The target is a bAvd-like domain-containing protein.

Target sequence: MTELKICYLLWHSFLIDLPRLTRYTLGVKIDNLFTELLGITIAAQYTKRTDKLEFLEELNRKFDNLKYFITILWEAKGLSAGKYAQLSQKLTRIGQMLGGWIALLKRNSPN

Starting minibinder: DDDDDDDDDDDGSSANKERILRAILLFHLPDAYYEAVAEQGDSAATLREVLRELYREDRSVAERLIRDLQ

Modelled complex:
């Protein structure tokens, strides 16, 4: 999922500008979730179809956590509306792609 | 001649605020957004309707969003 990498690079550019306390708390937590998601995405790319669904459902659970913590970061004033909107736009796109991928795999369950 | 690119970013300011608003509203209330788009299209009226919904669901988030877009 190229979109997830693009979103991470955007997030990482914002991480540098976070206030110091927030950077080392919510910032690190969010960054860890992003890199975990990237790792699962890579693993899913090299996995047979029957196992992909498990990876995508794990990715979806961690993605929901990522969205939640990014929202908290914005509510705690760690992100400007502009930065939050940029992340939100990409996260929405990623969520739609992930949901569609999971739905497709469930419809096309291996024989 | 004029270098219009640096002066014409005013449209980016208003359009950028609308883009910011749309992105955040869709992120928080995807079902409400898509229902409103299906009913009346993707327009400023649609964004206002979804923002009213966000006010009902989470007033503090909606007020923060409006203030940030000032």
């Amino acid at each position: 999922m190229t979109e997830l990498k693009i979103c991470y690079l955007l997030w990482h550019s914002f991480l540098i500008d976070l206030p110091r306390l927030t950077r080392y708390t919510l910032g690190v937590k969010i960054d860890n979730l992003f890199t975990e998601l990237l790792g699962i995405t890579i693993a899913a790319q090299y996995t047979k179809r029957t196992d992909k669904l498990e990876f995508l459902e794990e990715l979806n659970r961690k993605f929901d956590n990522l969205k939640y913590f990014i929202t908290i970061l914005w509510e705690a004033k760690g992100l400007s509306a502009g930065k939050y909107a940029q992340l939100s736009q990409k996260l929405t796109r990623i969520g739609q792609m992930l949901g569609g991928w999971i739905a497709l795999l469930k419809r096309n369950s291996p024989n | 001649d004029d270098d219009d690119d640096d002066d014409d970013d005013d449209d980016g300011s208003s359009a950028n605020k609308e883009r910011i608003l749309r992105a955040i509203l869709l992120f928080h209330l995807p079902d409400a957004y898509y229902e409103a788009v299906a009913e009346q299209g993707d327009s400023a009226a649609t964004l206002r309707e979804v923002l009213r919904e966000l006010y009902r669901e989470d007033r503090s988030v909606a007020e923060r969003l409006i203030r940030d877009l000032q």

All structures and binding effects here come from computer prediction, and none has been measured.

Step 1 is Y34F, in the binder's second helix, where Tyr34 hydrogen-bonds to the target's Gln96. In terms of predicted binding, this is a step backward from the starting design, which stays as the reference (the best design so far, on which each step builds). The variant can't be placed on the target with confidence. Phenylalanine keeps the ring but lacks the hydroxyl, so losing the hydrogen bond may be the cost in this design, though that doesn't make the bond indispensable.

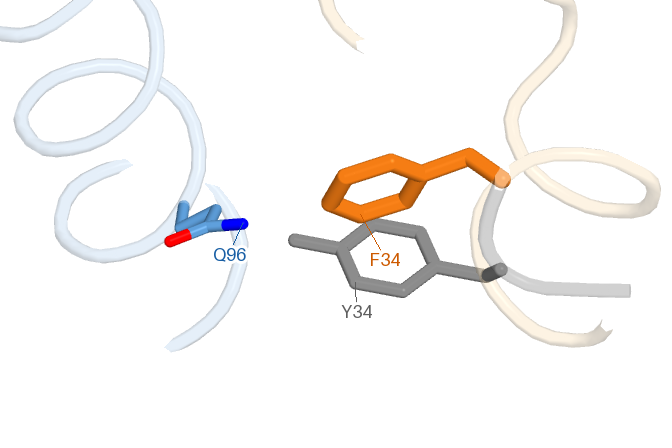
Y34F laid onto the reference pose near target Gln96, with the old side chain gray, the new one orange and target residues blue. In every panel, a dashed line is a polar contact in that particular model; the discussion ignores those that don't recur across predictions.

Step 2 is I24L+L26R, both in helix 1. The binder's Ile24 rests against target Tyr84 and Ala85, and its Leu26 against target Thr92. Should this pair be introduced, recognition of the target is expected to deteriorate. No reliable complex emerges. Leucine's different branching might fit less well, or the new charge might be unwelcome, but the two effects can't be separated here.

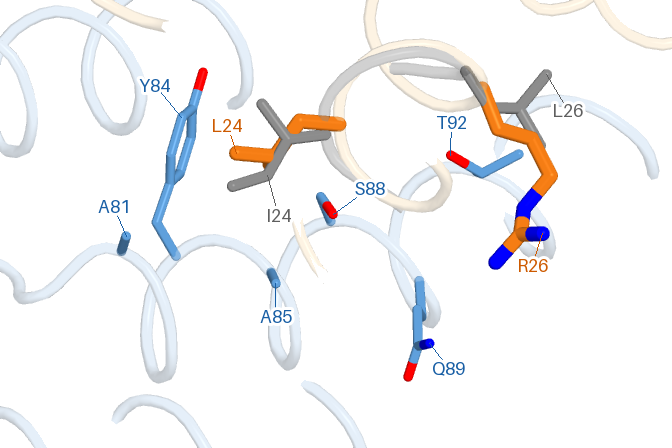
I24L+L26R, with target residues including Tyr84, Ala85 and Thr92.

Step 3 is H28R. The binder's His28, in helix 1, lies against target Thr71 and hydrogen-bonds to target Tyr84. The short version: likely worse binding, going by the prediction. The binding mode is uncertain, but a long, charged arginine probably can't reproduce the close polar contact of a compact ring.

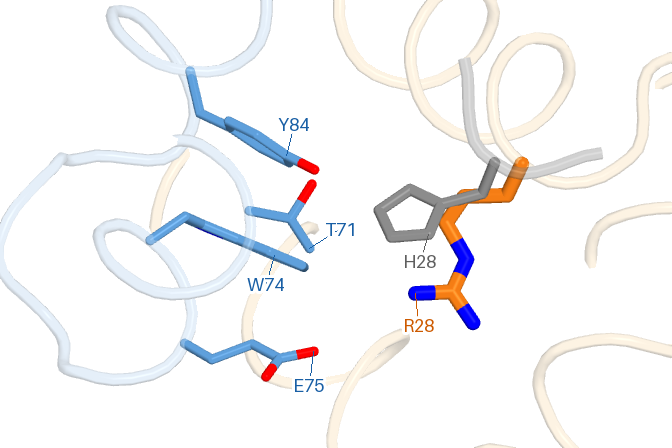
H28R laid onto the reference pose, with target Thr71, Trp74, Glu75 and Tyr84.

Step 4, H28W, replaces the same histidine beside target Thr71 and Tyr84. The computed effect on binding is unfavorable, again without a dependable pose. Both replacements are larger than histidine, which suggests that size and hydrogen-bond geometry matter here and that an aromatic ring alone isn't enough.

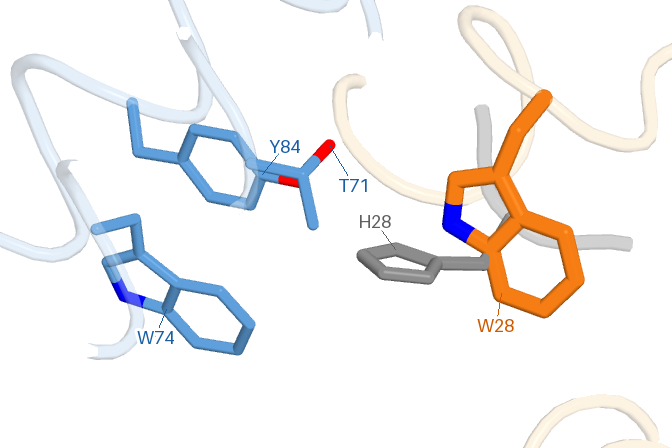
H28W laid onto the reference pose, with target Thr71, Trp74 and Tyr84.

Step 5 is D6V+D7K, in the binder's aspartate-rich N-terminal loop, where neither aspartate has a lasting contact with the target. Following these mutations, the binder is predicted to bind much more strongly, and it becomes the reference.

Binder Val6 now nestles against target Ala85 and Gln86, and the backbones of binder Val6 and Asp4 hydrogen-bond to target Gln89. Binder Lys7 only grazes target Gln86, while binder Ala23 loses its contact with Gln89. Plausibly a small hydrophobic side chain and less crowding of negative charge let the loop settle along the target helix. Valine makes the more obvious contacts, but neither mutation is tested alone.

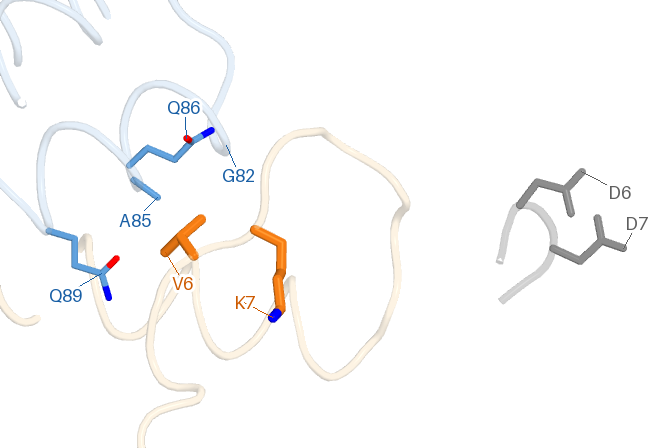
D6V+D7K with the old binder laid onto the new pose, near target Gly82, Ala85, Gln86 and Gln89.

Step 6 is R64K, in helix 4. The binder's Arg64 hydrogen-bonds to the target backbone at Trp74, Glu75 and Leu79, and leans on target Trp74 and Lys77. In modelled binding, this is a big step backward from the reference, so arginine stays. No trustworthy pose is found. Lysine keeps the charge but can't bridge backbone carbonyls as broadly as arginine, and this version of the binder may depend on that.

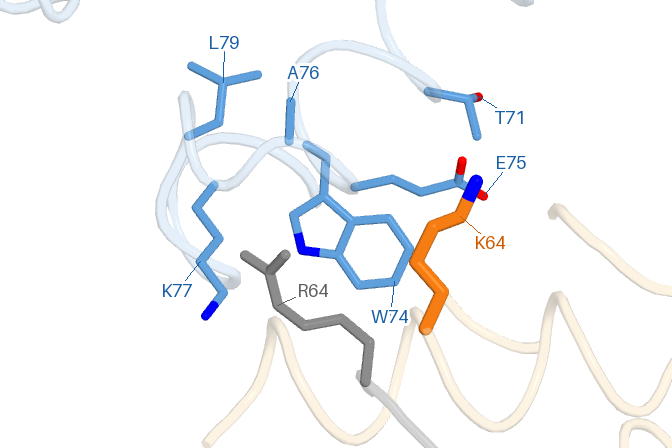
R64K laid onto the reference pose, with target residues including Trp74, Glu75, Lys77 and Leu79.

Step 7 is D9A+L26R. The binder's loop residue Asp9 just brushes target Gly82 and Gln86, and its Leu26 sits on target Thr92. With both changes made, recognition is predicted to deteriorate sharply, and neither is kept. Binder Ala9 finds no stable contact, and Arg26 still sits on Thr92. Target Gln96 switches its hydrogen bond from binder Tyr34 to binder Asp31, and binder Ala23 regains target Gln89. These shifts don't clearly explain so large a loss.

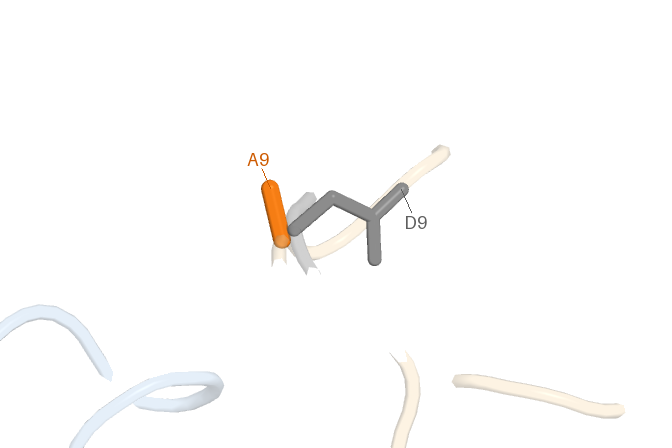
D9A, with no target residue close enough to be drawn.

Step 8 is D5E, at a binder loop aspartate that lightly touches target Gln89. In short, the prediction is better binding, and this becomes the reference. Binder Glu5 touches Gln89 just as lightly, but the backbone of binder Val6 gains a hydrogen bond to target Gln86. Since the charge is unchanged, the longer side chain may help indirectly, by altering how the loop lies.

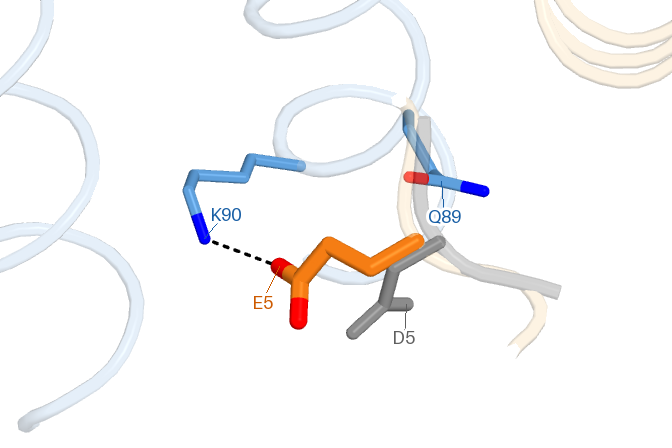
D5E beside target Gln89 and Lys90.

Step 9 is D9A+Y34T. In the current reference, binder Asp9 hydrogen-bonds to target Ser80 and to the backbone of target Gly82 and Lys83, and rests on Gly82. Binder Tyr34 hydrogen-bonds to target Gln96. The computed verdict is favorable, and both mutations carry forward.

Binder Ala9 fits against Gly82 and Lys83, while binder Thr34 has no persistent target contact. The backbone of binder Lys7 gains a hydrogen bond to target Gln86, and binder Val6 leaves target Ala85. A better-seated loop may outweigh the lost polar contacts, though the credit can't be divided. Evidently the Gln96 bond is dispensable in this design, and D9A can belong to a losing or a winning pair.

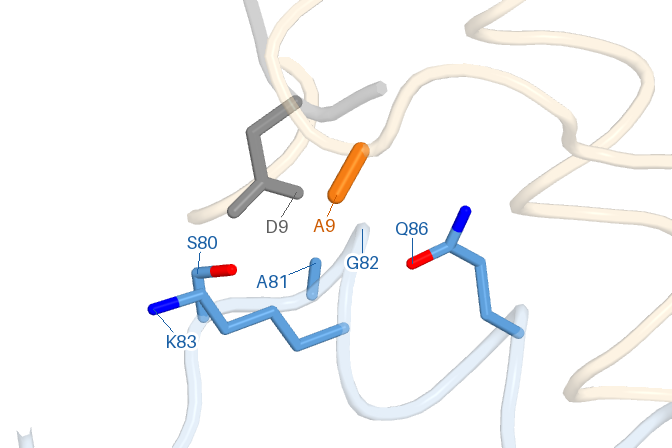
D9A with target Ser80, Ala81, Gly82, Lys83 and Gln86.

Step 10 is E5A+D58N. Binder Glu5 skims target Gln89 and Lys90, and binder Asp58, also in a loop, sits near the like charge of target Glu75. After these mutations, the binder is expected to bind far more weakly, so the reference stands. There is no reliable pose to interpret. Removing a repulsion ought to help, so perhaps one of these acidic residues supports the shape of its loop.

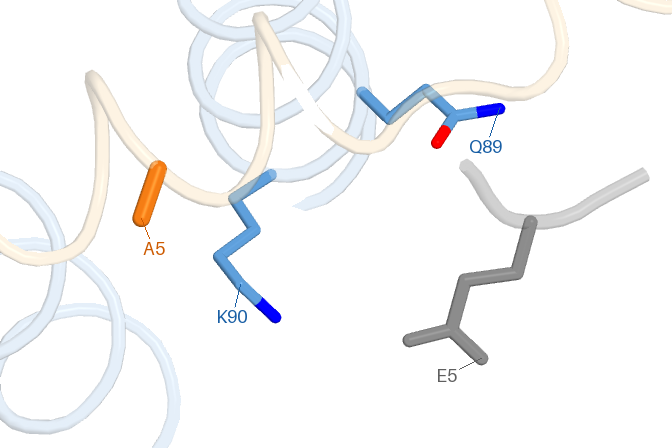
E5A laid onto the reference pose, beside target Gln89 and Lys90.

Step 11 is R64K again. Binder Arg64 now hydrogen-bonds to the backbone of target Trp74 and Glu75, and lies against target Trp74 and Lys77. In terms of predicted binding, it is an improvement over the reference and is kept. Binder Lys64 holds the backbone bond to Trp74 and contacts both Trp74 and Glu75, and binder Asp58 is no longer close to Glu75. Relief of that repulsion may contribute. The same mutation fares badly in step 6, so its effect appears to depend on the mutations adopted in between.

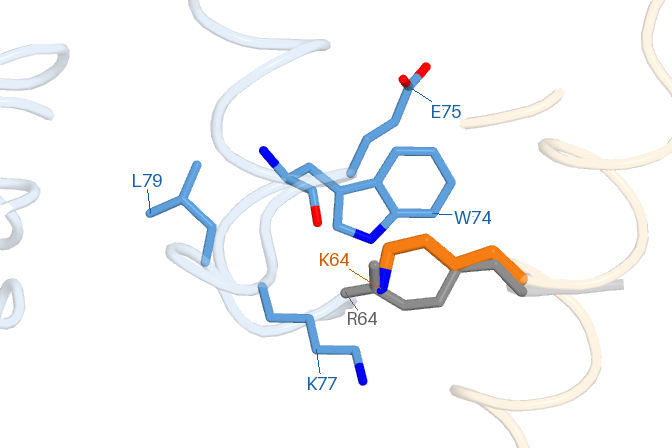
R64K with target Trp74, Glu75, Lys77 and Leu79.

Step 12 is L26R+T34R. Binder Leu26 contacts target Thr92, while binder Thr34 has no regular partner on the target. Should both be made, modelled recognition continues about unaltered, so the reference stays. Binder Arg26 keeps the Thr92 contact, and Arg34 gains none. Arginine's hydrocarbon stem can probably stand in for leucine here.

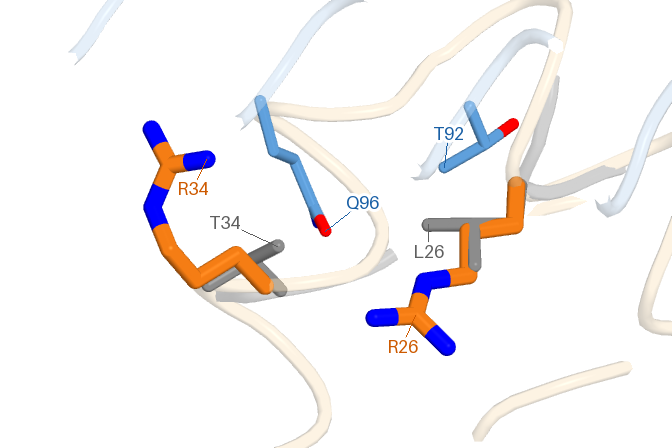
L26R+T34R with target Thr92 and Gln96.

Step 13 is D4V+S43T, both in binder loops. Asp4 hydrogen-bonds through its backbone to target Gln89, and Ser43 makes no consistent target contact. The short version: much worse predicted binding. Binder Val4 merely grazes Gln89, and binder Ala9 comes off target Gly82 and Lys83, although binder Val6 regains target Ala85. That looks like a shifted N-terminal loop, but this pair alone can't assign the blame.

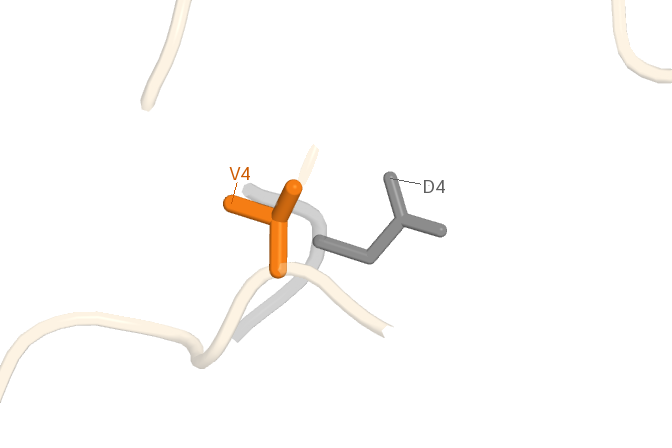
D4V, with no target residue near enough to show.

Step 14 is K64Y. Binder Lys64 bonds to the backbone of target Trp74 and lies against Trp74 and Glu75. The computed effect is strongly unfavorable. Yet binder Tyr64 keeps those contacts, binder Ile24 reaches Trp74, and binder Asp68 adds a hydrogen bond to the backbone of target Ala81. The contacts don't account for the drop, though losing a positive charge beside the target's Glu75 might.

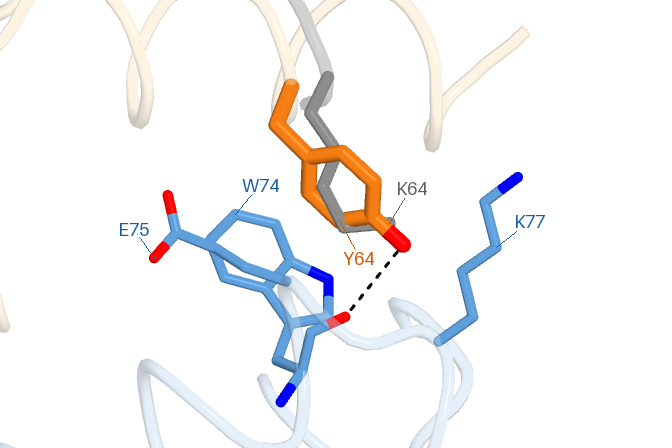
K64Y with target Trp74, Glu75 and Lys77.

Step 15 is D8N+L26R. The binder's loop residue Asp8 has only a glancing contact with target Gln86, and its Leu26 rests on target Thr92. Following this pair, the binder is predicted to bind about as strongly as before, and the reference is unchanged. Both new residues keep the old contacts. Together with step 12, this suggests that L26R is tolerated in this reference but adds nothing.

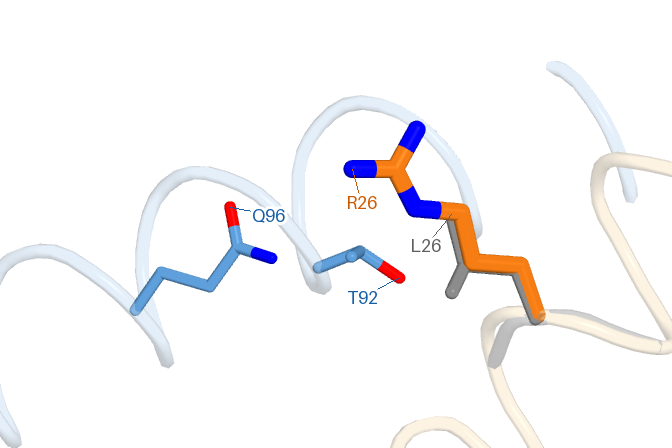
L26R with target Thr92 and Gln96.

Step 16 is D4V alone, at the binder aspartate whose backbone bonds to target Gln89. For predicted binding, it is a large step backward. Binder Val4 keeps that bond, but the loop loses others: the backbone bonds from binder Val6 to target Gln89 and from binder Lys7 to target Gln86. Binder Ala9 also leaves target Gly82. So D4V is harmful without S43T, perhaps because the aspartate side chain helps position the whole loop.

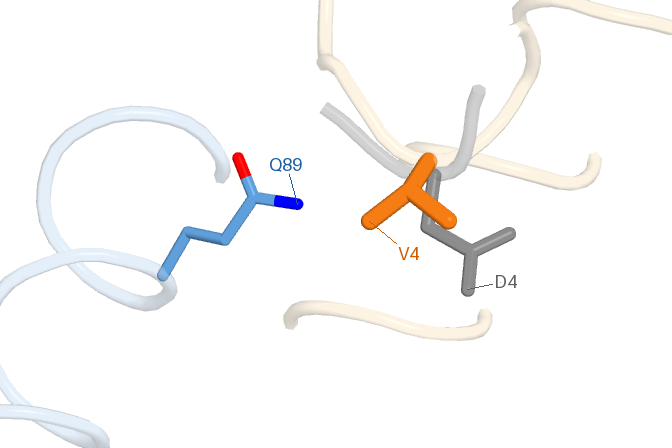
D4V beside target Gln89.

Step 17 is F27R. The binder's Phe27, in helix 1, sits among target Lys67, Tyr84, Ser88 and Leu91. Should it be made, recognition is expected to deteriorate severely, so phenylalanine stays. The variant has no convincing placement on the target. Arginine probably fails to fill this largely nonpolar patch, and would bring a positive charge near the target's Lys67.

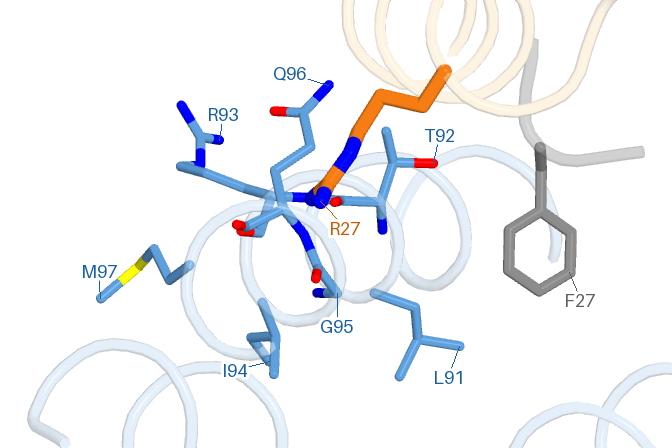
F27R laid onto the reference pose, with target residues Leu91 through Met97.

The best design overall is the reference from step 11. It carries D5E+D6V+D7K+D9A+Y34T+R64K, has a confidently modelled interface and is predicted to bind far better than the start.

Final sequence: DDDDEVKDADDGSSANKERILRAILLFHLPDAYTEAVAEQGDSAATLREVLRELYREDRSVAEKLIRDLQ

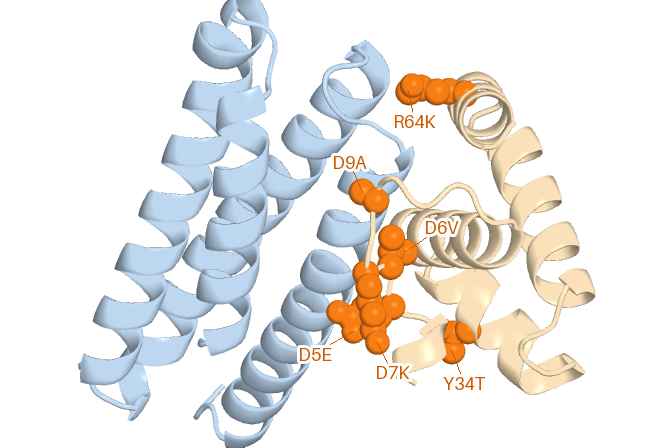
The whole final complex, with the target pale blue, the binder pale orange and side chains that differ from the start as orange spheres.

So what does this target want? The predictions favor a hydrophobic face on binder helix 1, with Ile20, Ala23 and Ile24 along the target helix from Ala81 to Gln89, and aromatic Phe27 against target Tyr84 and Leu91. Next to it, the binder's compact His28 hydrogen-bonds to Tyr84. On binder helix 4, Val61, Lys64, Leu65 and Asp68 gather around target Trp74. A positive side chain is favored at binder position 64, with the choice of lysine or arginine depending on the rest of the sequence.

The predictions also favor an N-terminal loop whose backbone bonds to target Gln86 and Gln89. The best version has acidic residues at binder positions 4 and 5, valine and lysine at 6 and 7, and a small alanine at 9. Binder positions 26 and 34 look more forgiving in the final design. Avoid valine at binder position 4, arginine at 27, bulky replacements at 28 and tyrosine at 64, and recheck a mutation whenever the design around it changes.